The target is a DUF1488 domain-containing protein from Pseudomonadota: MIDFPNHSRSYDQTRRAVRFWGHDSAIEASFFISEDALRRIQPNSRADESGFLNAFDRNRDLICAAAARIYVRGSRGSYDLVAANF

The starting binder is a nanobody: DVQLVESGGGLVQPGGSLRLSCVASGFNIGYFNIGWVRQAPGKGLEWVSDIRFSGKIYYADSVKGRFAISRDNAKNTLYLQMNRLKPEDTAVYYCARHSDYNPPGTVDDIQIAGQGTQVTVSS

Predicted structure:
């Protein structure tokens, strides 16, 4: 079972996404949620780094649930959440 | 763009029933916290009921046992079955999507809402 005990997140300017991390026992997986997904989740937020981080923070549990839905043990070290996942 | 559209309101006698519908577009209703708030004439918004992204359901004390919230994810539609209606249930009812930073039972975290549908309970 993947969970998300690490509450850290960062804005990745190159990917135009917010990065966060999940843990499946000893395995750590990276997740990137796109700006377009964050706009779908919180349409009235600012379209800048602070706005995307705020949209993530205010909706963390539902975003982590989406990450758990796409996670496959042993498949990948990183995953992308896009607007279609919401 | 994300949108919520309510329908099903009307005039009903005390003790009657109505079923409200809310069709969502631009997002998958089952992945979000969604519910009903209402505004009685001259009053502020009052939280009525939520179904959370987890599937857990909550009601305001004033409607428990009389109202039933449900959703149909295939139709992207939220419902509110209102039974044993009272004059104090008279209000505009809004479908609303909430963030998840507050517990259920607040109107402070509404992200989007529809135009509302009028429910009038009068003899």
């Amino acid at each position: 079972m993947i969970d998300f005990p690490n509450h850290s997140r960062s804005y990745d300017q190159t990917r135009r996404a917010v990065r966060f991390w999940g843990h499946d026992s000893a395995i750590e997986a990276s997740f990137f949620i796109s700006e377009d997904a964050l706009r779908r989740i919180q349409p009235n937020s600012r379209a800048d780094e602070s706005g995307f981080l705020n949209a993530f923070d205010r909706n963390r549990d539902l975003i982590c649930a989406a990450a758990a839905r796409i996670y496959v043990r042993g498949s990948r070290g990183s995953y992308d959440l896009v607007a279609a996942n919401f | 763009d994300v949108q919520l559209v309510e329908s099903g309101g009307g005039l009903v006698q005390p003790g009657g029933s109505l079923r409200l519908s809310c069709v969502a577009s631009g997002f998958n209703i089952g992945y979000f916290n969604i519910g009903w708030v209402r505004q009685a004439p001259g009053k502020g918004l009052e939280w009525v009921s939520d179904i959370r992204f987890s599937g857990k359901i909550y009601y305001a004390d004033s409607v428990k046992g009389r109202f039933a919230i449900s959703r149909d994810n295939a139709k992207n539609t939220l419902y509110l079955q209102m039974n044993r209606l009272k004059p104090e249930d008279t209000a505009v009812y809004y479908c609303a999507r909430h963030s998840d930073y507050n517990p259920p039972g607040t109107v402070d975290d509404i992200q989007i809402a529809g135009q509302g549908t009028q429910v009038t309970v009068s003899s």

The site takes in the target's helical residues Arg40 and Ile41, the loop from Gln42 to Asn44, a helical stretch from Arg58 to Arg69, and the chain's end, Ala84 to Phe86. Numbering runs sequentially along each chain and follows no antibody scheme. All structures and effects on binding described here are computed predictions, not laboratory measurements.

## Phe27Met

The binder's Phe27 rests against the target's Arg40. Say we build in Phe27Met. Gain, loss, or no real change in binding?

A large predicted loss, so the starting design remains the parent sequence, the best so far, on which each mutant is built. No reliable bound arrangement emerges. A flat ring may support Arg40, or the binder's own loop, better than a flexible chain does.

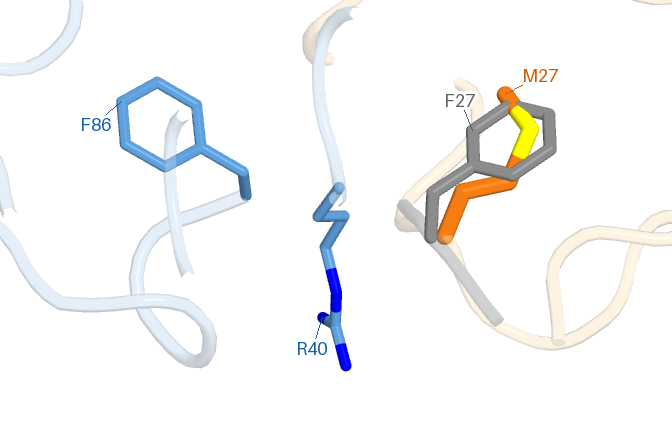
Phe27Met beside target Arg40 and Phe86, with the old side chain gray, the new one orange and target residues blue. In every panel, a dashed line is a polar contact in that particular model; only those that persist from model to model count as bonds in the text.

## Asn28Ile and Tyr101Gly

The binder's Asn28 lies against target Phe86 and hydrogen-bonds to its backbone through both backbone and side chain. Binder Tyr101 leans on target Arg58, their backbones hydrogen-bonded. Is it correct to say that a mutant with Asn28Ile and Tyr101Gly outperforms the parent sequence?

Correct; it is predicted to bind far better, and both changes are carried forward. Ile28 keeps the backbone bond and packing with Phe86, while Gly101 only grazes Arg58. Binder Asp109 gains a salt bridge to target Arg58, and binder Asp100 a hydrogen bond to the backbone of target Arg60. Binder Val2 and Phe27 lose their contacts with target Pro43 and Arg40, respectively. Isoleucine may suit the nonpolar Phe86, and glycine may let its loop settle, but neither can be credited alone.

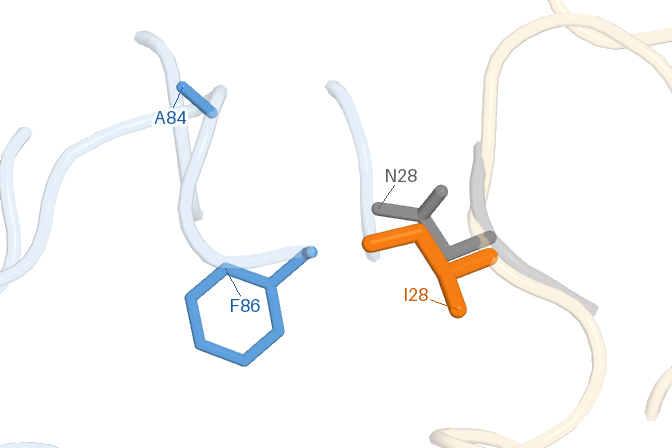
Asn28Ile with target Ala84 and Phe86.

## Ser99Thr

The binder's Ser99 touches target Arg58. Would you estimate that Ser99Thr improves, impairs, or maintains binding?

It likely maintains it: the prediction is about level, and the parent sequence stays. Thr99 touches Arg58 just as serine does, so the added methyl group seems to fit without contributing much.

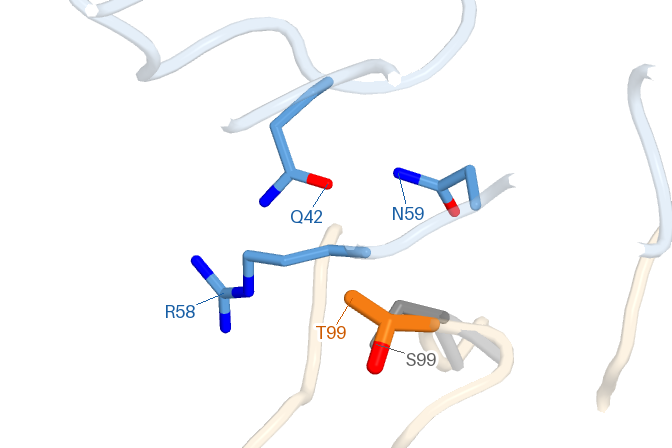
Ser99Thr with target Gln42, Arg58 and Asn59.

## Phe53Met and Ser99Phe

The binder's Phe53 covers Asp61, Leu62 and Ala65 on the target helix, and binder Ser99 sits against target Arg58. If the binder carried Phe53Met and Ser99Phe, would binding get stronger?

No, it is predicted to weaken sharply, and neither change is kept. The binder cannot be placed with confidence. Losing a ring at 53 could loosen the packing, and adding one at 99 could crowd it, but the pair does not separate these effects.

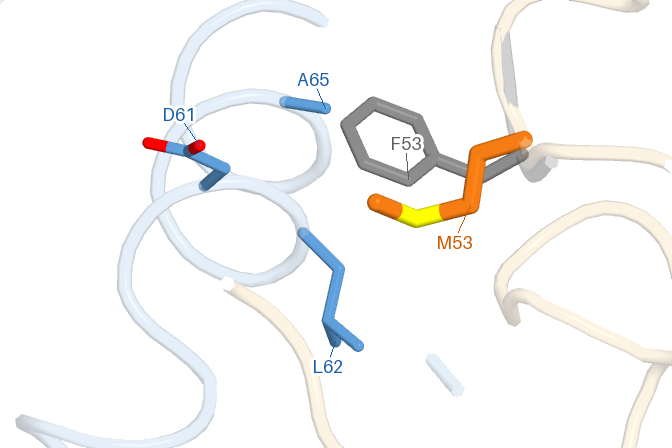
Phe53Met with target Asp61, Leu62 and Ala65, the mutant laid onto the parent sequence's pose.

## Gly26Gln

The backbone of binder Gly26 hydrogen-bonds to target Arg40. Suppose we introduce Gly26Gln. Gain, loss, or no real change?

A predicted gain, and this mutant becomes the parent sequence. Gln26 makes the same backbone bond and nothing new, so the contacts do not explain the improvement.

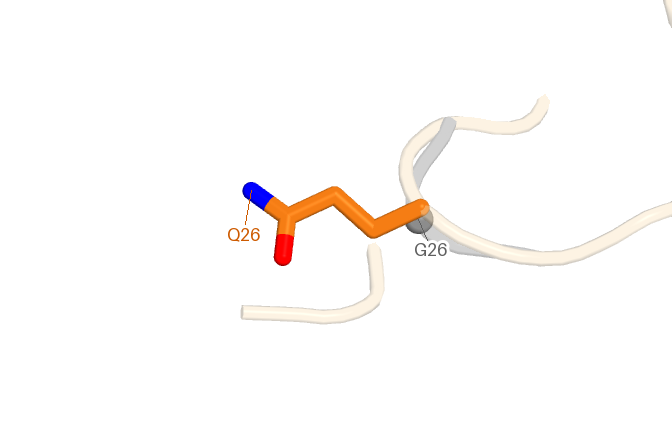
Gly26Gln, with no target residue near enough to be drawn.

## Tyr31Arg and Asp100Glu

The binder's Tyr31 lies against target Arg69 and Asn85. Binder Asp100 shares a backbone hydrogen bond with target Arg58, bonds to the target backbone at Arg60, Asp61 and Leu62, and nestles against Asn59, Asp61 and Leu62, despite Asp61's like charge. Is it correct that Tyr31Arg with Asp100Glu outperforms the parent sequence?

Incorrect; modelled binding is far worse, and the pair is dropped. Arg31 reaches target Phe86 and the backbone of Asn85, but sets its positive charge against Arg69. Glu100 keeps the bonds to target residues 60 to 62, yet loses the Arg58 bond and the Leu62 packing, and binder Ser99 comes off Arg58. Charge repulsion and an overlong acid may both contribute.

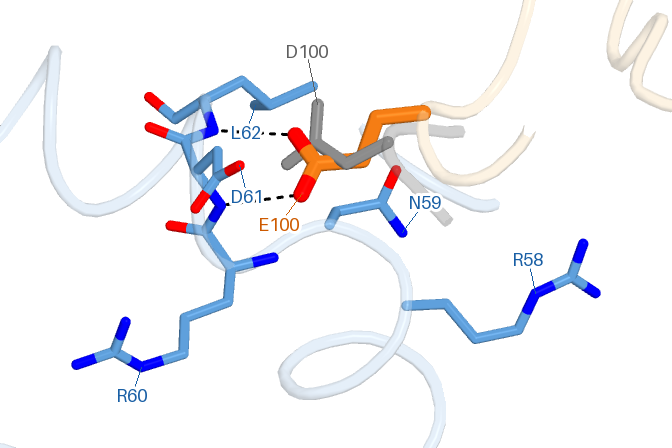
Asp100Glu with target Arg58 through Leu62.

## Gly101Tyr and Gln111Glu

In the current parent sequence, Gly101 shares a backbone hydrogen bond with target Arg58. Binder Gln111 hydrogen-bonds to the target's Gln42, Asn59 and Ile41 backbone. What is your estimate for Gly101Tyr with Gln111Glu: do they improve, impair, or maintain binding?

They are predicted to impair it severely, and neither is kept. The binder adopts a different pose, with Tyr101 against target Trp21, His23 and Glu28, hydrogen-bonding to the last, and Glu111 in a salt bridge with target Arg9. The added bulk, the added charge or both may disfavor the original site. New contacts alone do not make a better design.

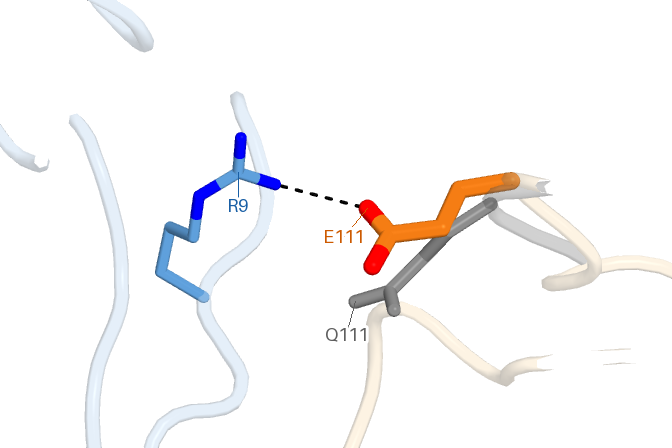
Gln111Glu with target Arg9, the old binder laid onto the new pose.

## Asp100Ile

Recall that binder Asp100 hydrogen-bonds along the target backbone, close to the negatively charged target Asp61. With Asp100Ile, would binding get stronger?

No, it is expected to become much weaker, so Asp100 stays. No dependable complex is predicted. Isoleucine removes the like charge, but its side chain cannot accept hydrogen bonds. A short acceptor facing the target backbone is probably worth more than the repulsion costs.

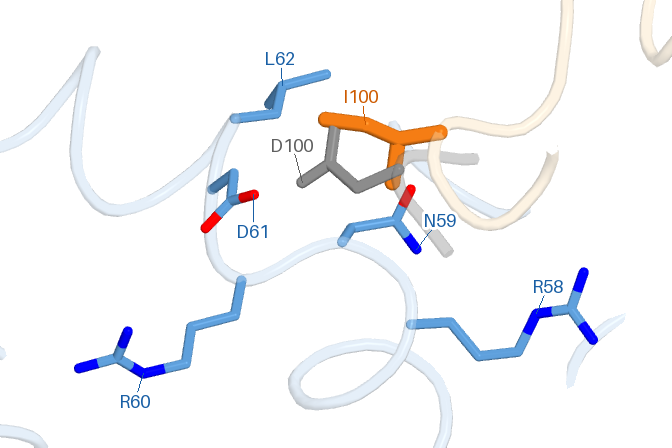
Asp100Ile with target Arg58 through Leu62.

## Tyr31Arg and Asp109Glu

Binder Tyr31 contacts target Arg69 and Asn85, and binder Asp109 forms a salt bridge with target Arg58. Say we make Tyr31Arg and Asp109Glu together. Gain, loss, or no real change?

A predicted loss, and the parent sequence stands. Glu109 preserves the salt bridge, while Arg31 loses Asn85 and lies against the like-charged Arg69. Repulsion is a plausible cause, though the longer acid at 109 may have its own cost.

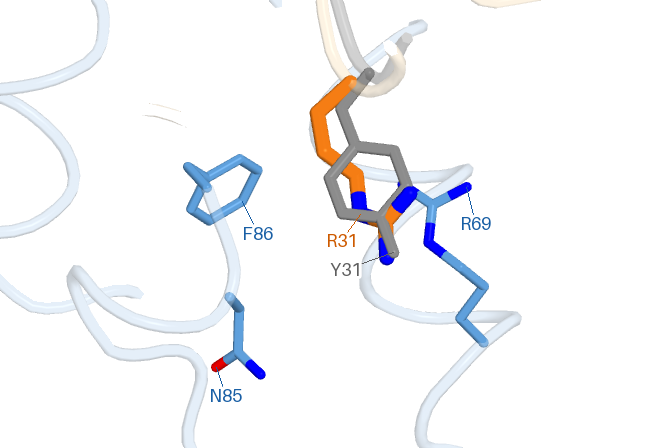
Tyr31Arg with target Arg69, Asn85 and Phe86.

## Tyr31Asp

Tyr31Asp puts an acid where the binder's ring meets target Arg69 and Asn85. Is it fair to say that this mutant outperforms the parent sequence?

It is not; predicted binding falls far short, and Tyr31 stays. The mutant finds no convincing position on the target. Since a charge opposite to Arg69 does not suffice, tyrosine's broad aromatic surface is probably what counts here.

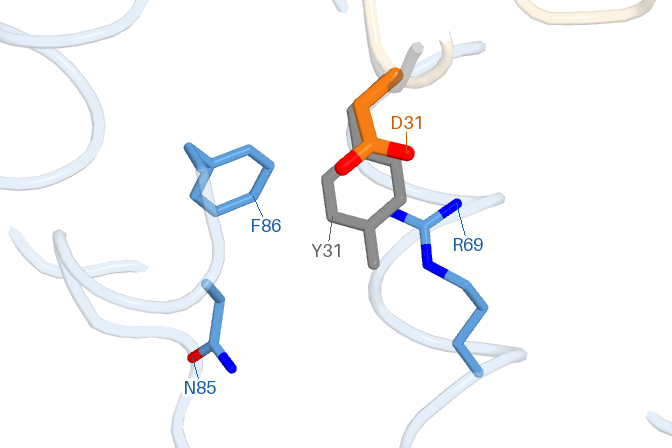
Tyr31Asp with target Arg69, Asn85 and Phe86.

## Gln111Asp

Binder Gln111 links the target's Ile41 backbone, Gln42 and Asn59 through hydrogen bonds. Would you expect Gln111Asp to improve, impair, or maintain binding?

The prediction is heavy impairment, and the change is discarded. The bound geometry is left uncertain. An amide can donate hydrogen bonds, whereas a charged carboxylate only accepts them, so aspartate may leave a partner such as the Ile41 carbonyl unsatisfied.

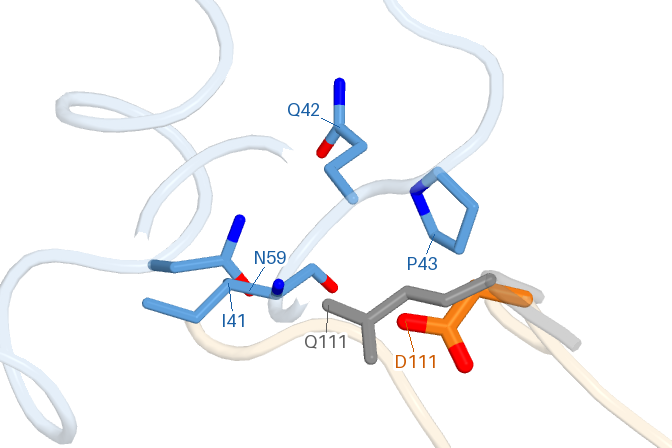
Gln111Asp with target Ile41, Gln42, Pro43 and Asn59.

## Phe53Asn

The ring of binder Phe53 spans target Asp61, Leu62 and Ala65. If the binder carried Phe53Asn, would it hold the target more tightly?

No, its computed binding is far weaker, and Phe53 is retained. No trustworthy pose results. A small polar amide is presumably a poor cover for the nonpolar patch formed by Leu62 and Ala65.

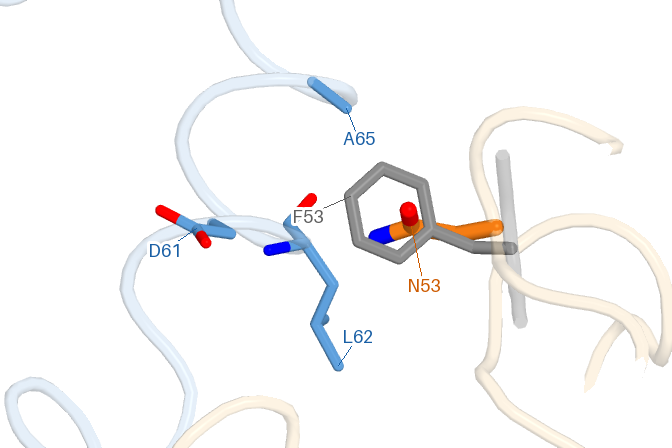
Phe53Asn with target Asp61, Leu62 and Ala65.

## Asp109Thr

Binder Asp109 pairs its charge with target Arg58. Suppose we put in Asp109Thr. Gain, loss, or no real change?

A large loss in modelled binding, so Asp109 stays. Thr109 hardly reaches Arg58. Negative charge near that arginine probably helps, although a branched threonine could also disturb the binder's loop, so the salt bridge itself need not be the whole explanation.

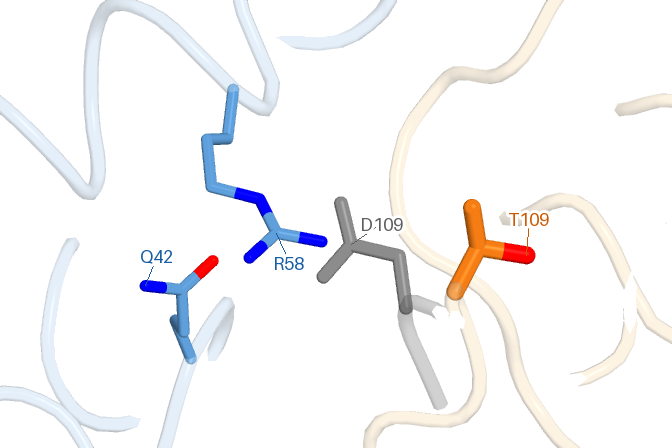
Asp109Thr with target Gln42 and Arg58.

## Asn33Thr

Binder Asn33 only brushes target Leu62. Is it correct to say that Asn33Thr outperforms the parent sequence?

Incorrect; it is predicted to underperform by a wide margin and is set aside. The mutant has no well-defined place on the target. So slight a contact does not explain the result, and Asn33 may instead help shape the binder's own loops.

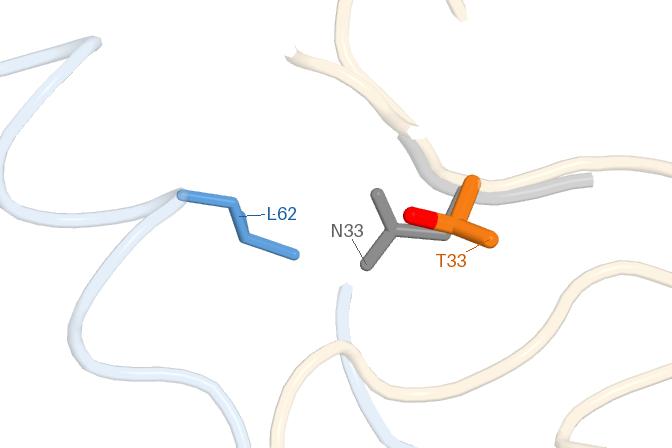
Asn33Thr with target Leu62.

## Gln111Asn

Gln111Asn shortens the binder side chain that bonds to the target's Ile41 backbone, Gln42 and Asn59. By your estimate, does it improve, impair, or maintain binding?

It is predicted to improve it, and this mutant becomes the parent sequence. Asn111 keeps only the Ile41 bond, while binder Ser99 leaves target Arg58 and bonds to Gln42. The binder also loses Asp100's bond to target Arg60 and Asp109's salt bridge with Arg58, so the contacts do not readily explain the gain. Comparison with the similarly sized aspartate suggests that the neutral amide matters, and the shorter amide may simply fit more comfortably than glutamine.

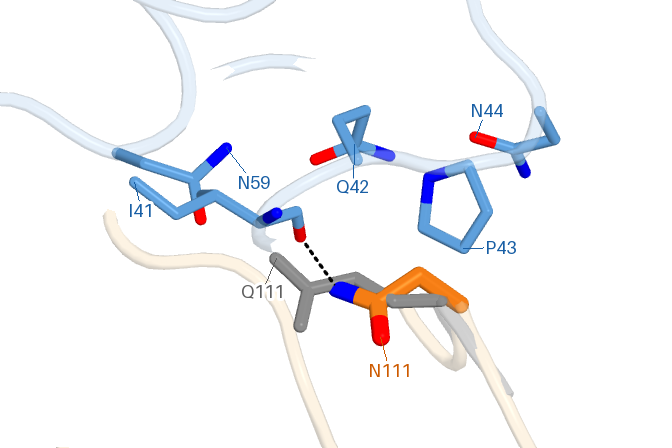
Gln111Asn with target Ile41, Gln42, Pro43, Asn44 and Asn59.

## Gly101Tyr and Asn111Asp

Binder Gly101 now scarcely meets target Arg58, and binder Asn111 bonds to the backbone of target Ile41. If the binder carried Gly101Tyr and Asn111Asp, would binding get stronger?

No, it is predicted to weaken greatly, and neither change is kept. No reliable complex emerges. Aspartate at 111 is already unfavorable on its own and could account for this, while the tyrosine's share remains unknown.

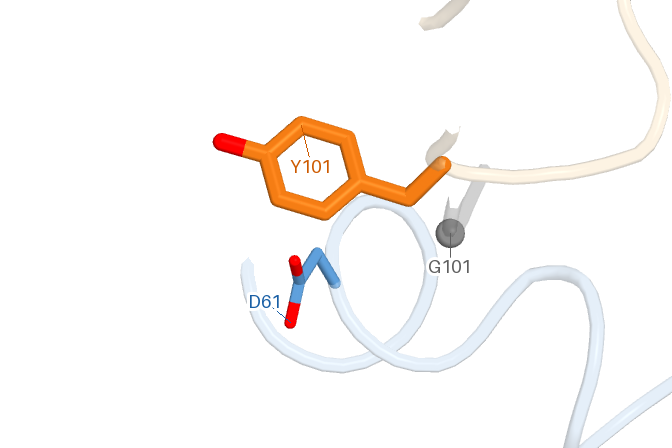
Gly101Tyr with target Asp61, the mutant laid onto the parent sequence's pose.

## What this target wants

The best design overall carries Gly26Gln, Asn28Ile, Tyr101Gly and Gln111Asn. It is predicted to bind far better than the start, with a confidently modelled interface.

Its sequence is: DVQLVESGGGLVQPGGSLRLSCVASQFIIGYFNIGWVRQAPGKGLEWVSDIRFSGKIYYADSVKGRFAISRDNAKNTLYLQMNRLKPEDTAVYYCARHSDGNPPGTVDDINIAGQGTQVTVSS

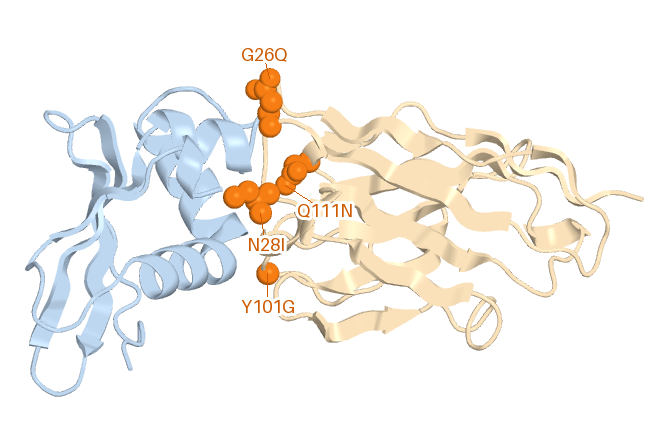
The whole final complex, with the target pale blue, the binder pale orange and side chains that differ from the start as orange spheres.

The predictions favor aromatic rings on the binder at Phe27, Tyr31 and Phe53. These meet, respectively, the target's Arg40, its Arg69 and Asn85, and its helix at Asp61, Leu62 and Ala65. Binder Phe32 lies against target Ile41, Leu62 and Phe86, and binder Arg97 bonds to the target backbone at Arg40 and Ile41, though no mutant tests either.

Hydrogen bonds to the target backbone appear to call for particular side chains: a short acid at binder position 100, facing target Asp61 and Leu62, and a neutral amide, preferably asparagine, at binder position 111, facing target Ile41. Elsewhere on the binder, the predictions favor Gln26, the combination of Ile28 and Gly101, and a small hydroxyl side chain at 99. They also favor keeping Asn33 and Asp109, although neither makes a prominent contact in the final complex.

On the binder, they argue against methionine at 27, aspartate at 31 or 111, threonine at 33 or 109, asparagine at 53 and isoleucine at 100. Arginine at 31, methionine at 53, bulky rings at 99 or 101, and glutamate at 100, 109 or 111 also warrant caution, though the evidence against each comes only from paired changes.